Designing a nanobody against a MoaD/ThiS family protein

The target was a MoaD/ThiS family protein from Chitinophagaceae, possibly a single domain of it.

Target sequence: MPLTVSLFGQLSDITGSNIIEVENVIDTNSLINNIKERFPLIKDNKFAVAVDKKIIRENTLLTEQSLVALLPPFSGG

Starting nanobody, numbered sequentially along the chain: QVQLVESGGGSVQAGGSLRLSCAASGSTSSIRLMGWYRQAPGKQRELVAAILTSGLTKYADFVKGRFTISRDNAKNTVYLQMNSLKPEDTAVYYCKAMARIRPGSPSYDPYWGQGTQVTVSS

Folding the sequences together gives this model.
């Protein structure tokens, strides 16, 4: 079952959608590397990763039910 | 190619304990995640617990406090210690591994064991 990833701000412009599906990943490191391989321009952008509505600072294990979002840098309240 | 063999299933009275084992063989150096899923009759397969090679773990909410996943790197084996078993824990328990499709790949292939039956009687 693929994992759904929400993309916000200019990140969605790079992928062409505010939602993409990612298969066969196990943690946030593998997810991010998978996305960078598919959409190389992502590498030129800074972003935070949220898992289950919590911004993560370290590699985090993902399951089929994980809610993942990529967020552009905070620029206002 | 990865092969997974589960053992340790069986029948136990409610409140009892069982320890499941899953031994991996084949191309085991590519494995980065191992875990346990279960499927009761008429239900969908669901995560029980998973562990990364780094030691990071995740448990399903229904398991919290009762089951512990651990691994023995030297034996390429993961364990599920199940305590305080309840009749609703009755299911076939499956071992799963995720292995890199090639060195350095961000993508993984899933591998499953045959399953081991756990039956908890009241």

All structures and changes in binding described here were predicted by computation, and none was measured.

Round 1. The nanobody received p.Thr57Ile in CDR2 and p.Met98Gln in CDR3, and the modelled interaction became much weaker. The starting design remained the template, the best design so far. Thr57 had only grazed target Leu61, whereas Met98 had packed against target Asn24 and Ile26. The variant had no reliable binding pose. A polar amide may suit Ile26 less well than methionine does, but the two substitutions could not be judged separately.

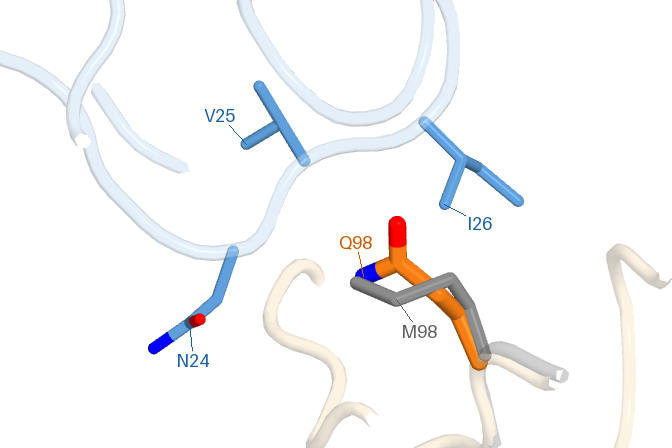
The p.Met98Gln substitution beside target Asn24, Val25 and Ile26, with the old side chain in gray, the new one in orange and target residues in blue. In every panel, a dashed line is a polar contact in that particular model; a bond that most other predictions lack is treated as absent in the text.

Round 2. Combining p.Leu52Val in CDR2 with p.Tyr108Ile in CDR3 greatly weakened the modelled interaction, and neither was kept. Leu52 had rested against target Ile26, Asp27 and Leu61. Tyr108 had lain against target Asn24, Ile26 and Ser30, with a main-chain hydrogen bond to the Asn24 backbone. No convincing pose emerged. Both replacements are smaller and branch close to the backbone, so either may have fitted poorly around Ile26.

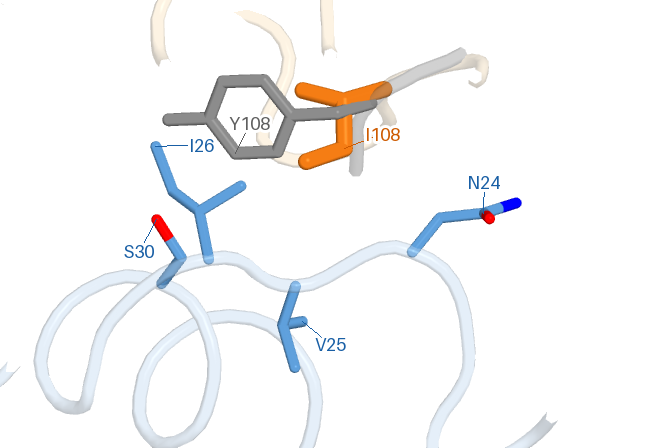
Position 108 with p.Tyr108Ile, near target Asn24, Val25, Ile26 and Ser30.

Round 3. With p.Leu52Ile alone, the modelled interaction was far weaker, and the template stood. Leucine's fit against target Ile26, Asp27 and Leu61 gave way to a complex that could not be placed with confidence. Isoleucine has the same size and a similar hydrophobic character but branches earlier, which suggests that shape mattered here.

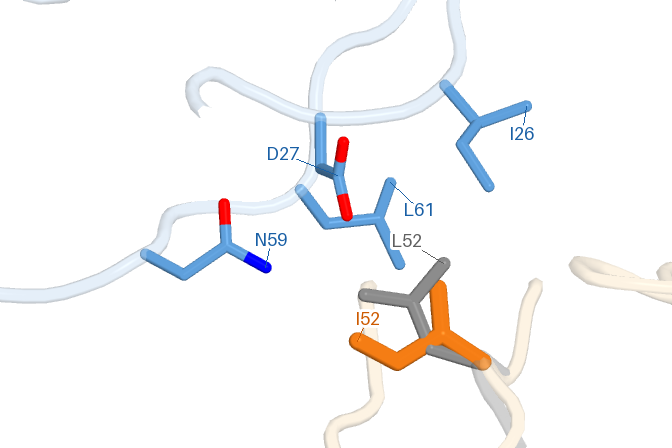
The p.Leu52Ile variant laid onto the template's pose, with target Ile26, Asp27, Asn59 and Leu61.

Round 4. Two CDR3 substitutions, p.Tyr108Ser and p.Pro110Ser, left the modelled interaction much weaker and were discarded. Tyr108 had covered target Asn24, Ile26 and Ser30, while Pro110 had merely brushed Asn24. The variant's pose was uncertain. Serine offers little packing surface in place of a ring, and removing proline can loosen a loop, so either could have contributed.

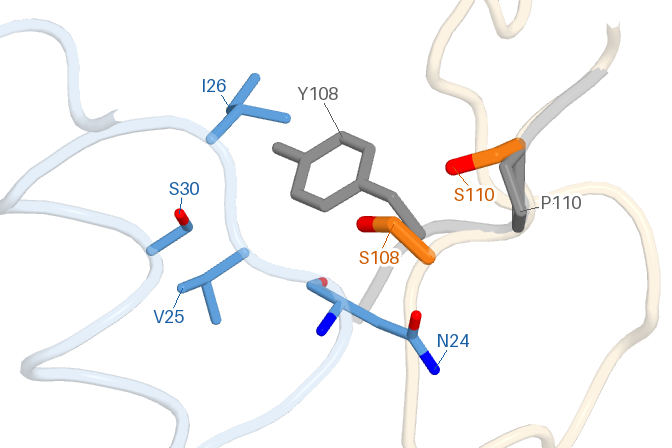
The p.Tyr108Ser and p.Pro110Ser variant on the template's pose, near target Asn24, Val25, Ile26 and Ser30.

Round 5. The pair p.Ser107Gly and p.Tyr108Ala sharply weakened the modelled interaction, so the template was unchanged. Ser107 in CDR3 had formed a hydrogen bond with Asn34 of the target. Glycine removed its hydroxyl, alanine removed the neighbouring ring from target Ile26, and no dependable pose remained. Lost contacts and a more flexible loop were both plausible causes.

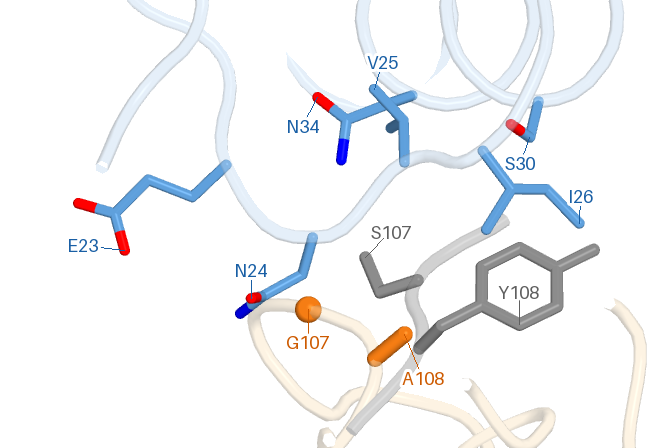
The p.Ser107Gly and p.Tyr108Ala variant overlaid on the template's pose, with target Asn24, Ile26, Ser30 and Asn34.

Round 6. After p.Ile51Val in CDR2, the modelled interaction was weaker, and isoleucine was retained. Ile51 had made only marginal contact with target Leu61, yet the variant lacked a trustworthy pose. The contacts did not explain this result, although the residue may help support its own loop.

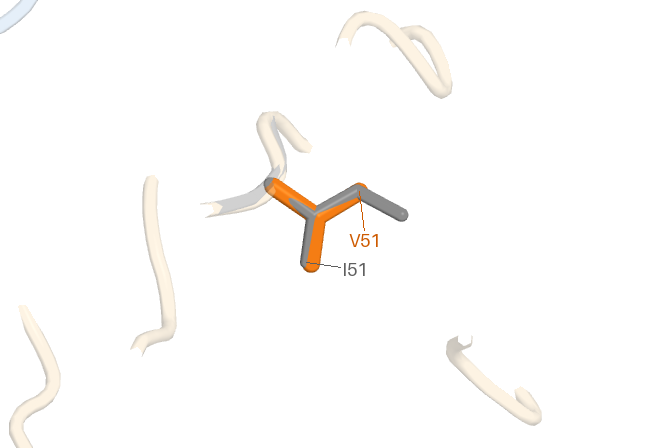
The p.Ile51Val variant laid onto the template's pose, with no target residue near enough to draw.

Round 7. Together, p.Leu33Gln in CDR1 and p.Pro106Met in CDR3 strengthened the modelled interaction, and this design became the template. Leu33 had packed against target Ile26 and Leu61. Gln33 still leaned on Ile26 and added hydrogen bonds to the target backbone at Ile26 and Leu62. An amide on a flexible stem suits such a site, where main-chain polar groups lie beside hydrophobic side chains.

Pro106 had touched target Asn33, Asn34 and Glu37. Met106 instead lay along the target's helical residues Asn29, Ser30 and Asn33, with its backbone hydrogen-bonded to Asn34. Elsewhere, the backbone of binder Leu47 gained a bond to target Gln65, while binder Lys58 left target Thr63 and binder Tyr108 left target Ser30. The gain could not be assigned to either substitution alone.

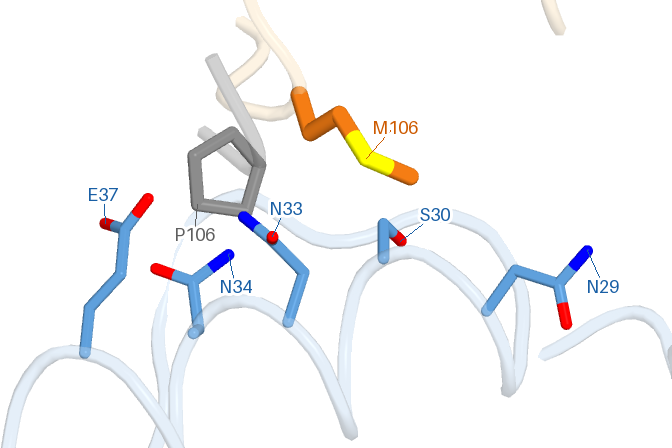
The p.Pro106Met substitution beside target Asn29, Ser30, Asn33, Asn34 and Glu37.

Round 8. On its own, p.Tyr108Arg made the modelled interaction much weaker and was dropped. Tyr108 had packed against target Asn24 and Ile26 and bonded to the Asn24 backbone, but with arginine no pose was credible. A flexible, charged chain was probably a poor substitute for a flat ring beside Ile26.

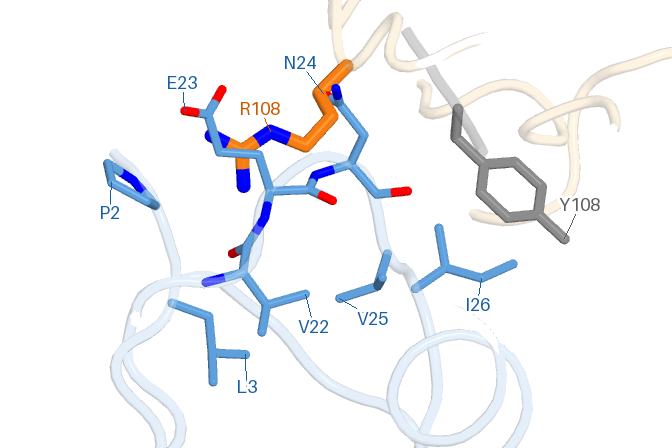
The p.Tyr108Arg variant on the template's pose, near target Pro2, Leu3 and the stretch from Val22 to Ile26.

Round 9. The modelled interaction grew stronger with p.Ser54Asp and p.Thr57Val in CDR2, and both entered the template. Position 54 had no persistent target contact before or after, and Val57 skimmed target Leu61 just as threonine had. Farther away, the backbone of binder Tyr108 gained a hydrogen bond to target Asn24, and binder Leu47 lost its bond to target Gln65. The contacts at the substituted positions did not account for the improvement.

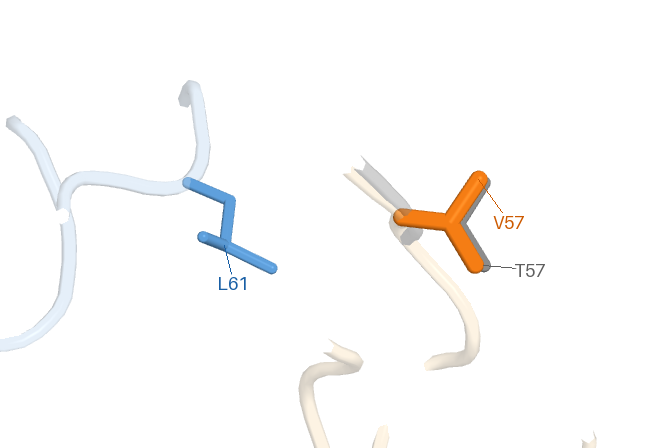
The p.Thr57Val substitution next to target Leu61.

Round 10. Introducing p.Lys96Leu and p.Ser107Tyr in CDR3 weakened the modelled interaction severely, and the template was kept. Lys96 had formed a salt bridge with target Glu64 and touched target Met1, while Ser107 had hydrogen-bonded to target Asn34. The variant could not be positioned reliably. Leucine cannot pair with a carboxylate, and tyrosine is far bulkier than serine, so either could have been responsible.

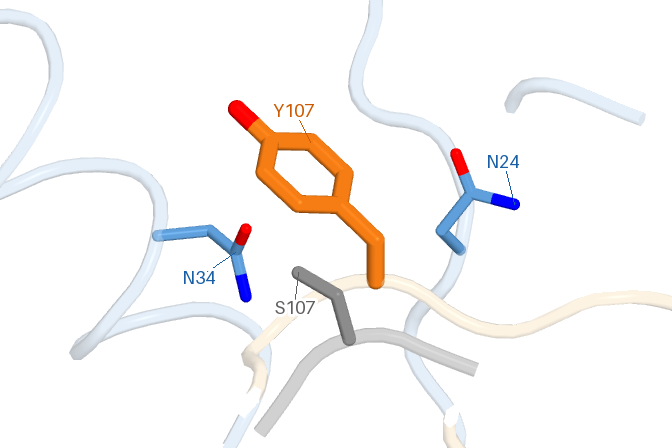
The p.Ser107Tyr substitution overlaid on the template's pose, with target Asn24 and Asn34.

Round 11. A weaker modelled interaction followed p.Ser107Asp and p.Asp109Glu in CDR3, and neither was carried forward. Asp107 lost serine's hydrogen bond to target Asn34 and brought a negative charge close to target Glu37, a likely source of repulsion. Glu109 lost the faint contact that aspartate had made with target Asn24. Between them, binder Tyr108 lost its packing and backbone bonds to Asn24, although binder Met98 gained contact with that residue.

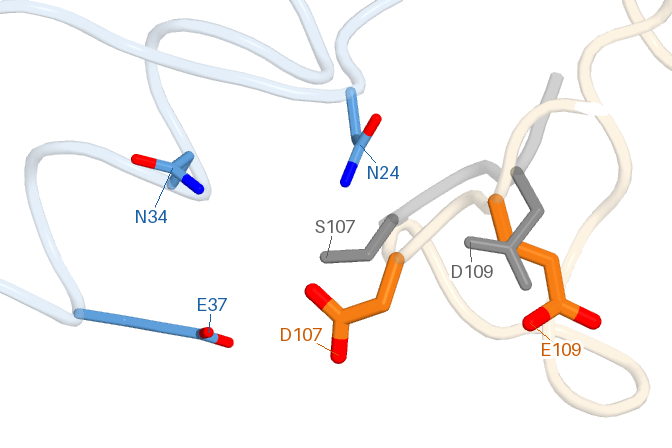
The p.Ser107Asp and p.Asp109Glu substitutions near target Asn24, Asn34 and Glu37.

Round 12. With p.Gln33Ser and p.Leu52Ala, the modelled interaction weakened, leaving the template in place. Ser33 hardly reached target Ile26 and lacked glutamine's hydrogen bonds to the target backbone. Ala52 only grazed target Leu61, whereas leucine had packed against both Ile26 and Leu61. Binder Arg32 and Ala50 also lost contact with Ile26 and Leu61, respectively. New packing of binder Leu56 on target Asn59 and binder Lys58 on target Thr63 apparently did not make up for the shortened side chains.

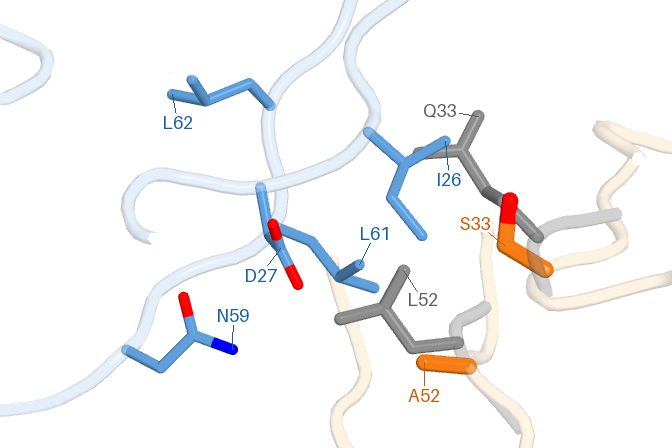
The p.Gln33Ser and p.Leu52Ala substitutions among target Ile26, Asp27, Asn59, Leu61 and Leu62.

Round 13. The single CDR2 substitution p.Leu56Gln made the modelled interaction stronger and was adopted into the template. Leu56 had by then only brushed target Asn59 and Leu61. Gln56 hydrogen-bonded to the backbone of both and packed against target Thr60 and Leu61. Its amide probably helped by satisfying exposed main-chain groups in this loop, which leucine cannot do. Elsewhere, binder Leu47, Met98 and Tyr108 gained packing with target Gln65, Asn24 and Ser30, respectively. Tyr108 also lost its packing and backbone bonds to Asn24, so these appeared dispensable.

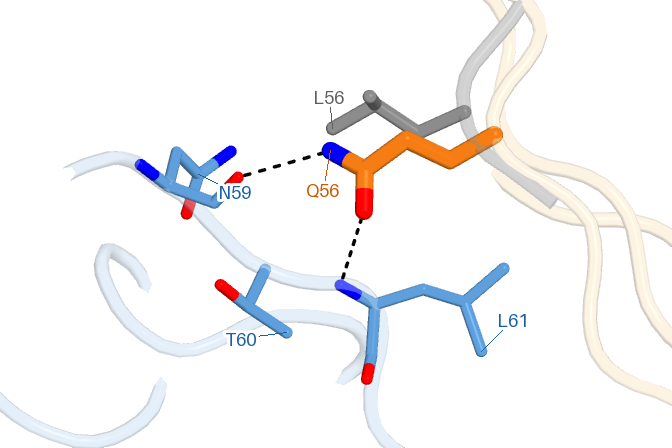
The p.Leu56Gln substitution beside target Asn59, Thr60 and Leu61.

Round 14. Pairing p.Ile51Leu with p.Tyr108Trp gave a far weaker modelled interaction, and both were set aside. Ile51 had scarcely met target Leu61, while Tyr108 had rested on target Ile26 and Ser30. No reliable pose was found. Tryptophan may have been too large, but position 51 had already proved sensitive in round 6, so the cause remained open.

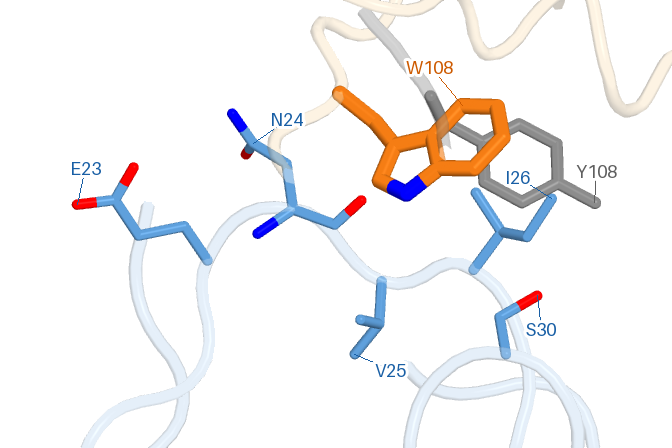
The p.Tyr108Trp substitution near target Glu23, Asn24, Val25, Ile26 and Ser30.

Round 15. The modelled interaction became much weaker with p.Lys96Val, so lysine stayed. Lys96 had been salt-bridged to target Glu64, and the valine variant had no dependable pose. This substitution was tested alone, and together with round 10 it suggested that Glu64 needs a long, positively charged partner.

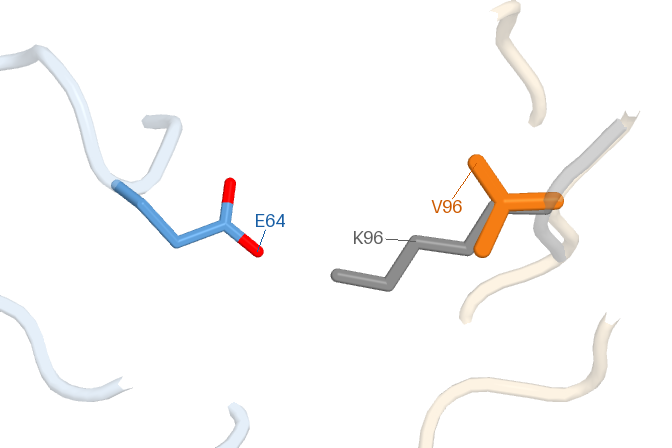
The p.Lys96Val variant laid onto the template's pose, with target Glu64.

Round 16. In CDR2, p.Ala50Leu greatly weakened the modelled interaction and was not retained. Leu50 kept alanine's contact with target Leu61 and also reached target Thr63. However, binder Gln33 lost its hydrogen bonds to the target backbone at Ile26 and Leu62, and binder Arg32 came away from Ile26. The added bulk probably kept CDR1 from settling against the target.

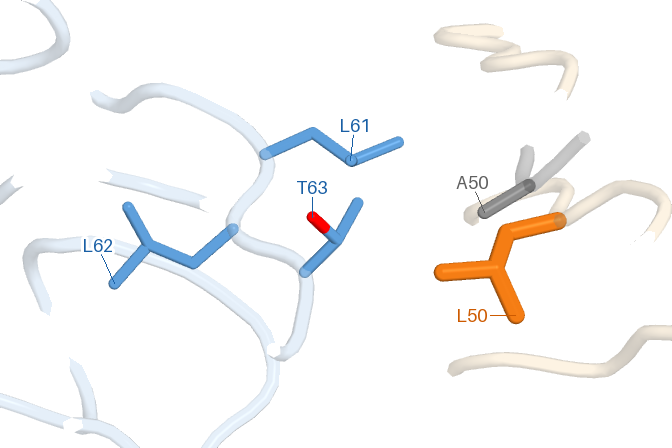
The p.Ala50Leu substitution beside target Leu61, Leu62 and Thr63.

Round 17. With p.Leu52Tyr, the modelled interaction was much weaker, and the template stood. Tyr52 packed against target Ile26 and Leu61 as leucine had, and added a hydrogen bond to the target's Leu62 backbone. Binder Lys58 and Pro110 gained contact with target Thr63 and Asn24, respectively. Yet binder Gln33 again lost its bonds to the target backbone, and binder Arg32 left Ile26. The larger ring seemed to displace Gln33, at a cost greater than its new bond repaid.

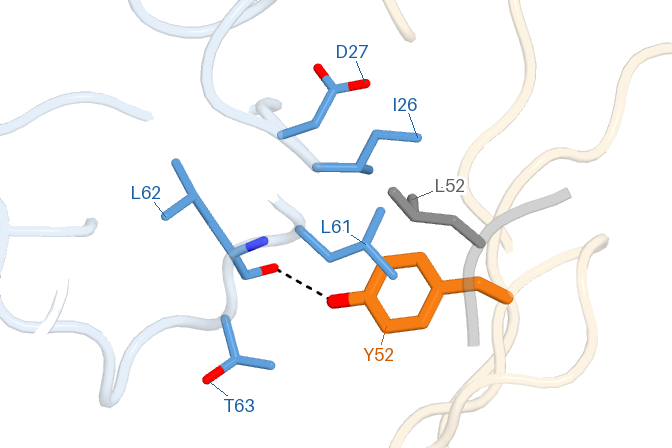
The p.Leu52Tyr substitution among target Ile26, Asp27, Leu61, Leu62 and Thr63.

The best design overall came from round 13 and carried p.Leu33Gln, p.Ser54Asp, p.Leu56Gln, p.Thr57Val and p.Pro106Met. Its modelled interaction was far stronger than that of the starting nanobody, and its interface was predicted with confidence.

Final sequence: QVQLVESGGGSVQAGGSLRLSCAASGSTSSIRQMGWYRQAPGKQRELVAAILTDGQVKYADFVKGRFTISRDNAKNTVYLQMNSLKPEDTAVYYCKAMARIRPGSMSYDPYWGQGTQVTVSS

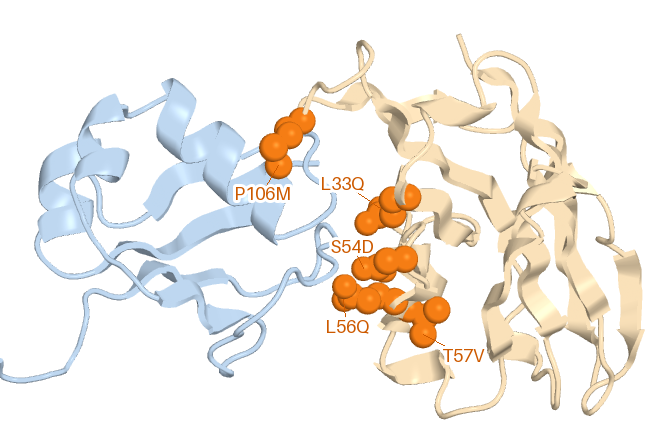
The whole final complex, with the target in pale blue, the binder in pale orange and side chains that differ from the start as orange spheres.

For this target, the predictions favored close packing around its Ile26 and Leu61, together with hydrogen bonds to the nearby backbone. Binder Arg32, Met98 and Tyr108 met Ile26, Ala50 met Leu61, and Leu52 spanned both. Position 50 was best left small, and no replacement for Leu52 or Tyr108 helped. Glutamine suited binder positions 33 and 56, where it could both pack and bond to the target's main chain.

Around that centre, the predictions favored positively charged partners for the target's acidic residues, with binder Lys96 facing Glu64 and binder Lys58 facing Asp52. In the framework, Tyr37 also hydrogen-bonded to target Glu64, and Leu47 rested on target Thr63 and Gln65. Binder Met106 covered the target helix, although its benefit was never isolated.

The predictions argued against bulk at binder positions 50 and 52 that disturbs Gln33, and against removing the charge of Lys96. Less firmly, they discouraged altering binder Ile51 or placing an acidic side chain at position 107, near target Glu37.